A minibinder for a Planctomycetota nucleotidyltransferase domain-containing protein

The starting design is a 67-residue minibinder that lays two helices, joined by a loop, against a nucleotidyltransferase domain-containing protein from a Planctomycetota bacterium. All structures and binding effects here are inferred by computation, not observed.

Target sequence: MNPDPASLEIARSFVRRAASDVRVVEGYLFGSRARGAATEESDFDILLVSPDFEGVKPHKRPVPLFRHWDYSVSGLDLLCFTPEEFSRSRGMLSIVADVLPTAVPLHP

Starting binder: NKKLTKEEEEELERMFSKEEKKEQELREKRKELLKKKKLSKKDKKEKKKIIKEIREVHERMLEIAQQ

Folding the sequences together gives this model.
Amino acid sequence: MNPDPASLEIARSFVRRAASDVRVVEGYLFGSRARGAATEESDFDILLVSPDFEGVKPHKRPVPLFRHWDYSVSGLDLLCFTPEEFSRSRGMLSIVADVLPTAVPLHP
Amino acid sequence: NKKLTKEEEEELERMFSKEEKKEQELREKRKELLKKKKLSKKDKKEKKKIIKEIREVHERMLEIAQQ
């Protein structure tokens, strides 16, 4: 199933705004909205890849980007990886390997 | 620009961890609420309140991280 156009536009708009802060190399929508299984109440699940996350602890990487999110839409789960981490995670048992097969690209 | 002592960094990490725990609690509350097939008017108000509280947690996290 494909994500609805509104979900895609909301996610792409967020990535465009986030790209003003970090160099976004890859972006993906994943989860129920990417699978076309979402309701209006479903969270957005977004994964970003940026070299600018290097040297930042993983749990702190999303924090400066949350200001670009419109909380009135729904909740956001944001995963942030460096390119090296993303590449490594794809080749092993990981959240990346688990979600990537159904993820939808959000390149800026 | 002021460099933080080890003690100051540890205190900021404790403050950040407290906010992370609050965020996880709020996300769990939202998840439980969304398990319902239909959300009542009261449930929709609670959802909005939870989202507002999560935004406030994120704002405090940013404040802490900018120290």

On the binder's first helix, Glu13, Arg27 and Arg30 form salt bridges with the target's Lys60, Asp77 and Asp43, respectively, while Phe16 rests on target His59, Lys60 and Val63. On its second helix, Ile51, Arg55 and His58 gather around target Tyr71, and Met61 and Leu62 cover target Val63. Binder Leu34, Leu39 and Lys47 meet Glu41 in a target loop. Each variant mutates the binder and is compared with the working design, the best so far.

Does Arg55→Lys make the binder stickier? Yes, it is predicted to be stickier, and this becomes the working design. Both side chains lie against target Tyr71 from the second helix. Binder Lys47 gains a hydrogen bond to the backbone of target Glu41, and binder Ile51 reaches target Ser74, so the slimmer lysine may let the helix settle better.

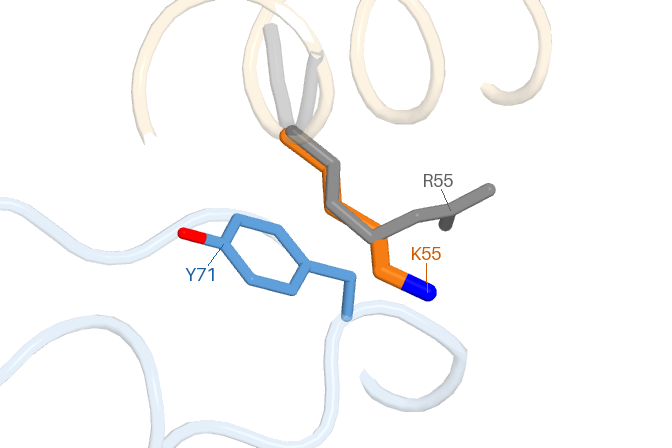
Arg55→Lys beside target Tyr71, with the old side chain gray, the new one orange and target residues blue. Each close-up shows one of several predicted models, with close polar atoms joined by dashes; the discussion ignores those that don't recur across predictions.

Would Leu34→Phe change binding? Yes, the modelled binding is weaker. Late in the first helix, leucine only grazes target Glu41, whereas phenylalanine presses against it. The newly gained contacts of binder Lys47 and Ile51 disappear, suggesting that the ring crowds its neighbors.

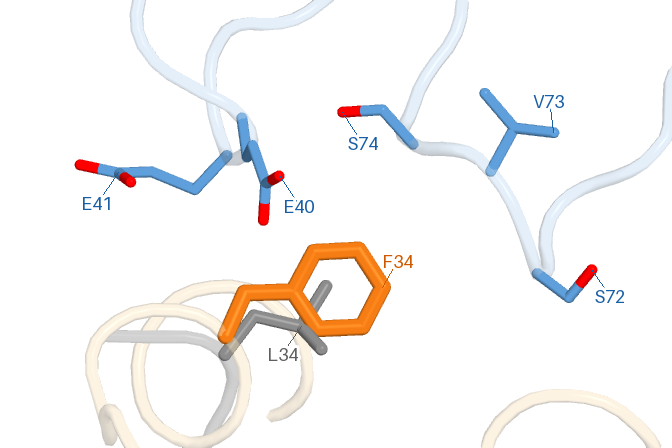
Leu34→Phe near target Glu41 and Ser74, with the old binder laid onto the new pose.

Is it true that Glu13→Met with His58→Ile leaves binding unaffected? No, predicted binding drops. Methionine trades the salt bridge to target Lys60 for contact with target His59. Isoleucine still touches target Phe66 and Tyr71 but cannot keep histidine's hydrogen bond to the tyrosine. The binder also shifts, and this pair alone cannot apportion the blame.

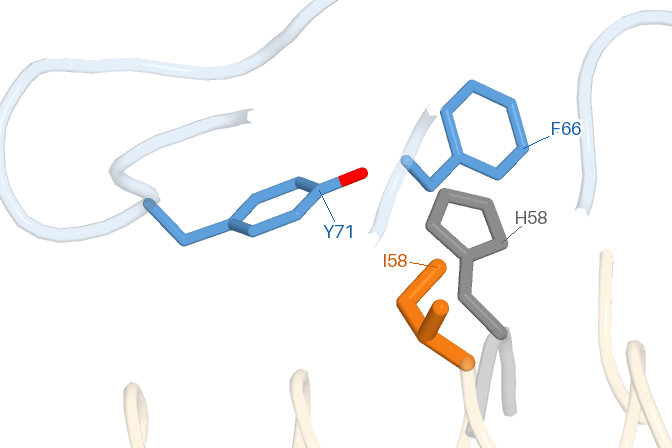
His58→Ile beside target Phe66 and Tyr71.

True or false: the Lys38→Pro variant binds less tightly. False; computed binding is roughly equal, and the working design stays. Neither residue makes lasting contact with the target, and the binder's loop apparently accommodates proline's rigid backbone.

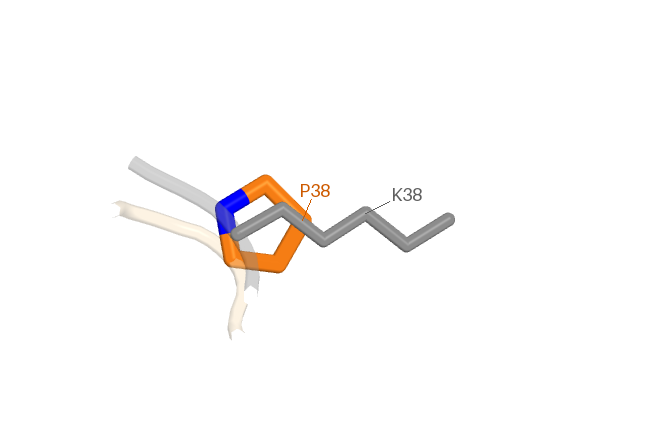
Lys38→Pro, with no target residue close enough to draw.

Does Glu13→Tyr make the binder stickier? No, it is expected to be less sticky. The uncharged ring gives up the salt bridge to target Lys60 and finds no steady partner, while binder Phe16 loses touch with target His59.

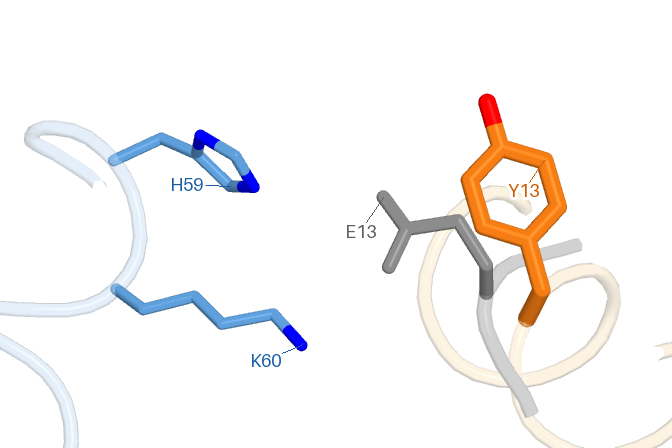
Glu13→Tyr near target His59 and Lys60.

Would Lys55→Asp alter binding? No, the prediction is essentially unchanged, so lysine stays. The short aspartate loses contact with target Tyr71, but the binder shifts and its Glu13 picks up target Lys57 and His59. Binder Arg27 also replaces Arg30 as the partner of target Asp43. Gains and losses may cancel.

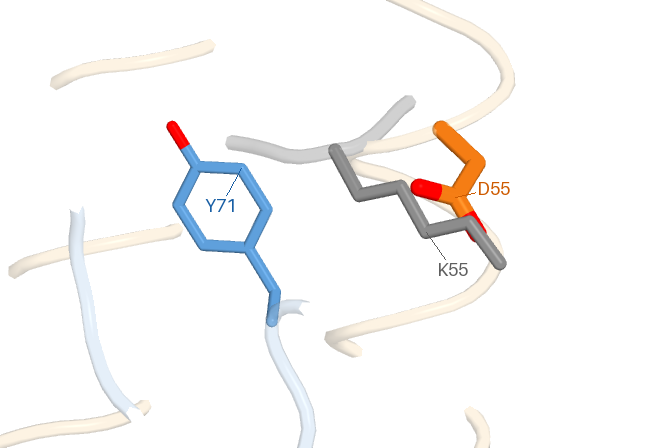
Lys55→Asp near target Tyr71.

Is binding unaffected by Glu13→Met on its own? No, it falls in the model. The salt bridge to target Lys60 goes, and methionine holds no steady contact. With nothing else changing, the charge pair appears to matter.

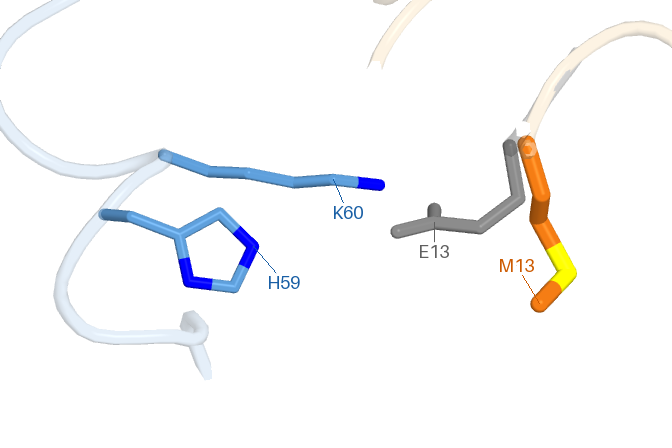
Glu13→Met near target His59 and Lys60.

True or false: the His58→Asn variant binds less tightly. True, and by a large predicted margin. Asparagine still touches target Phe66 and hydrogen-bonds to target Tyr71, but no longer packs against the tyrosine. The hydrogen bond alone seems insufficient without histidine's ring.

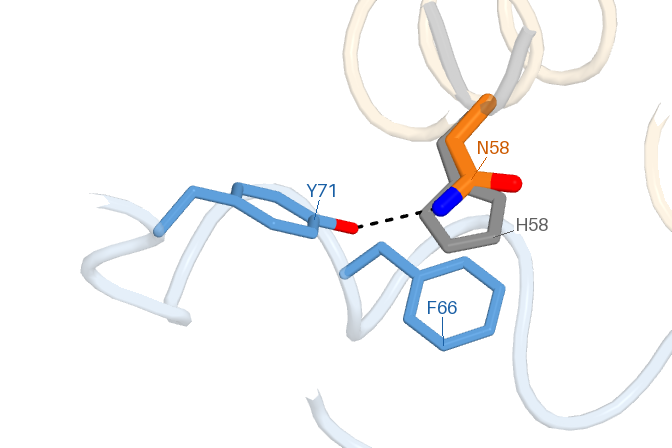
His58→Asn beside target Phe66 and Tyr71.

Do Leu39→Tyr and Lys47→Phe together make the binder stickier? Yes, it is predicted to be stickier, and both join the working design. Tyrosine in the loop lies against target Glu41, as leucine did. Phenylalanine on the second helix also touches Glu41, giving up lysine's salt bridge and its hydrogen bonds to that residue's backbone and to target Ser74. Broad rings may cover this loop better, though the contacts hardly explain the gain and neither mutation can be credited alone.

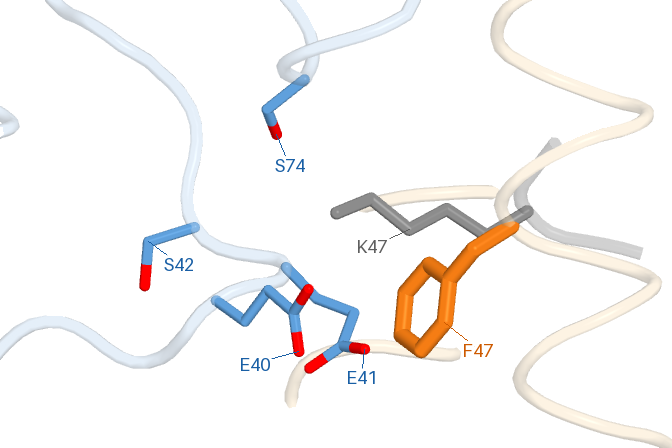
Lys47→Phe near target Glu40, Glu41, Ser42 and Ser74.

Would Asp43→Glu, on the binder's second helix, change binding? No, modelled binding is about the same, and the mutation is not kept. The charge is preserved, and neither side chain steadily touches the target.

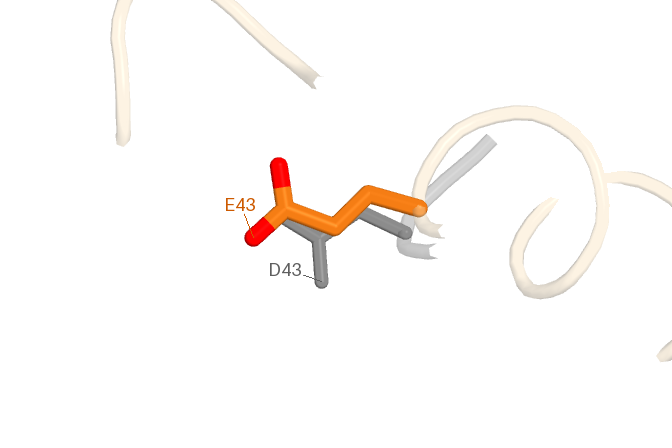
Binder Asp43→Glu, with no target residue close enough to draw.

Is it true that Glu13→Val leaves binding unaffected? No, predicted binding drops sharply. The bridge to target Lys60 is lost again, the binder shifts, and its Phe16 also leaves Lys60. Valine's branched side chain is poorly suited to helices, which may add to the cost.

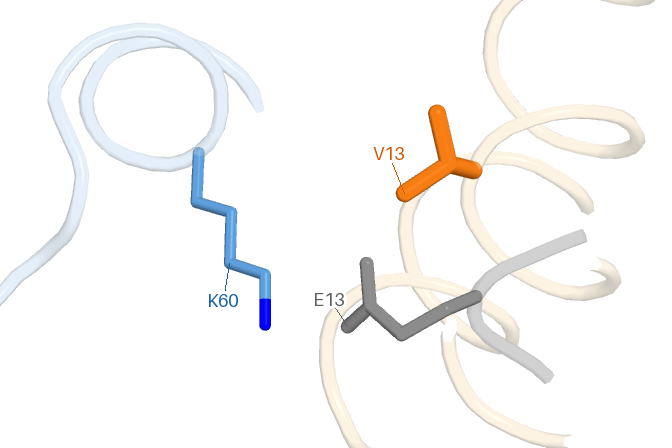
Glu13→Val near target Lys60.

True or false: the variant with Leu34→Lys and Lys55→Leu binds less tightly. True, according to the computation. Lysine merely brushes target Glu40 and Glu41, forming no salt bridge, where leucine sat against Glu41. The new Leu55 makes no steady contact with target Tyr71, and the binder shifts. Aspartate at 55 was tolerated, which casts suspicion on position 34 without settling it.

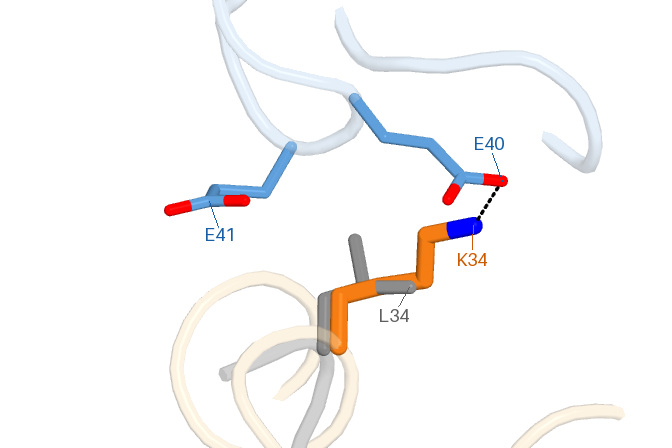
Leu34→Lys near target Glu40 and Glu41, with the old binder laid onto the new pose.

Do Phe16→Glu and Phe47→Trp make the binder stickier? No, it is predicted to be far less sticky. Glutamate pairs with target Lys60 but abandons phenylalanine's packing on target His59, Lys60 and Val63. Tryptophan keeps contact with target Glu41, adds a hydrogen bond to its backbone and reaches target Ser74. The lost nonpolar cover at 16 is a plausible cause, though it is not tested separately.

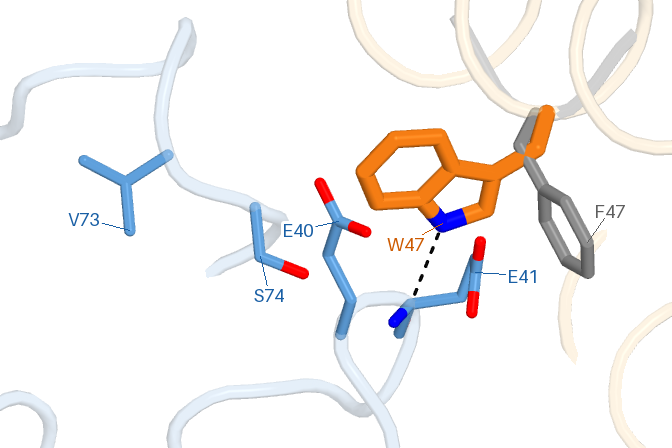
Phe47→Trp near target Glu41, Val73 and Ser74.

Would Tyr39→Phe with His58→Tyr change binding? Yes, expected binding is much weaker. Before, binder Tyr39 touches target Glu41, and His58 sits against target Phe66 and Tyr71. The variant cannot be placed reliably, so its contacts are unknown. A larger ring at 58 may not fit, but the hydroxyl lost at 39 could also matter.

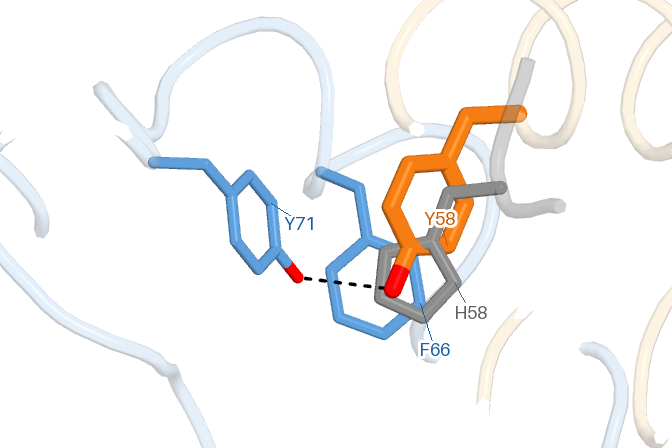
His58→Tyr near target Phe66 and Tyr71.

Is binding unaffected by Arg30→Tyr? No, the model shows a large drop. Arginine on the first helix bridges to target Asp43 and hydrogen-bonds to target Ser74 and the Glu41 backbone. Tyrosine instead lies on target Tyr71 and Ser74, bonding to the serine's backbone. The binder shifts, and its Phe47, Ile51 and Lys55 lose contacts, so the ring may be displacing the second helix.

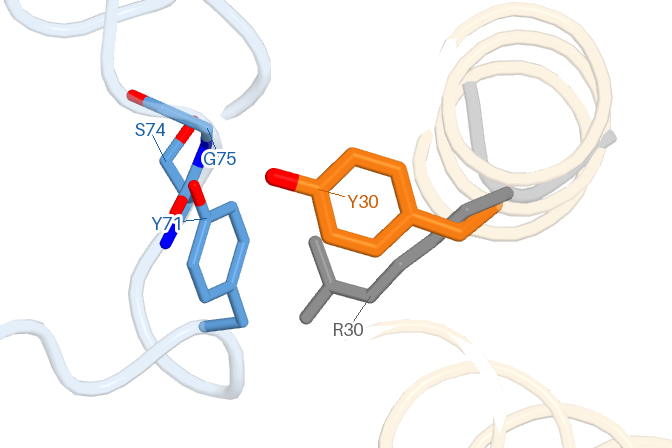
Arg30→Tyr near target Tyr71, Ser74 and Gly75, with the old binder laid onto the new pose.

True or false: the Ile54→Leu variant binds less tightly. False; it is predicted to bind more tightly and becomes the working design. Isoleucine has no steady contact, whereas leucine, branching farther from the second helix, reaches target Tyr71. The binder shifts: its Arg27 takes over target Asp43, and its Arg30 bonds to the Tyr71 backbone. Similar shifts occur in weaker variants, so the added packing is the likelier benefit.

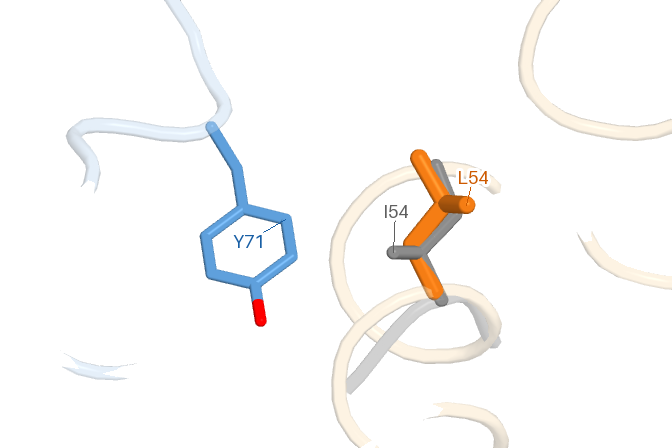
Ile54→Leu beside target Tyr71, with the old binder laid onto the new pose.

The best design overall carries Leu39→Tyr, Lys47→Phe, Ile54→Leu and Arg55→Lys. It is predicted to bind far better than the starting design, with a confidently modelled interface.

Final binder: NKKLTKEEEEELERMFSKEEKKEQELREKRKELLKKKKYSKKDKKEFKKIIKELKEVHERMLEIAQQ

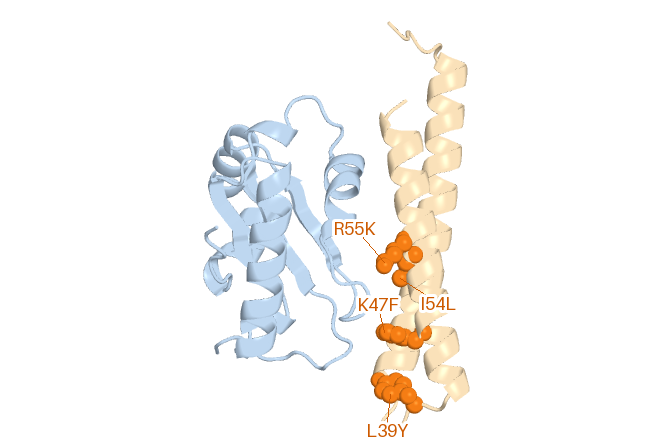
The final complex, with the target pale blue, the binder pale orange and side chains that differ from the start as orange spheres.

What does this target want from a binder? Around its Tyr71, the predictions favor leucine at binder position 54 and histidine at 58, which offers both a compact ring and a hydrogen bond, with Ile51 and Lys55 alongside. At the target helix bearing His59, Lys60 and Val63, they favor an acidic Glu13 and probably an aromatic Phe16, flanked by the untested nonpolar Met61 and Leu62. Along the target's loops, they favor a long, hydrogen-bonding Arg30, a modestly sized Leu34, and Tyr39 with Phe47 as a pair, although Tyr39 has no steady contact in the final model. Binder Arg27, also untested, supplies positive charge to target Asp43 and Asp77. Binder positions 38 and 43 tolerate the mutations tried. The predictions argue against uncharged residues at 13, replacing His58, and bulky rings at 30 or 34.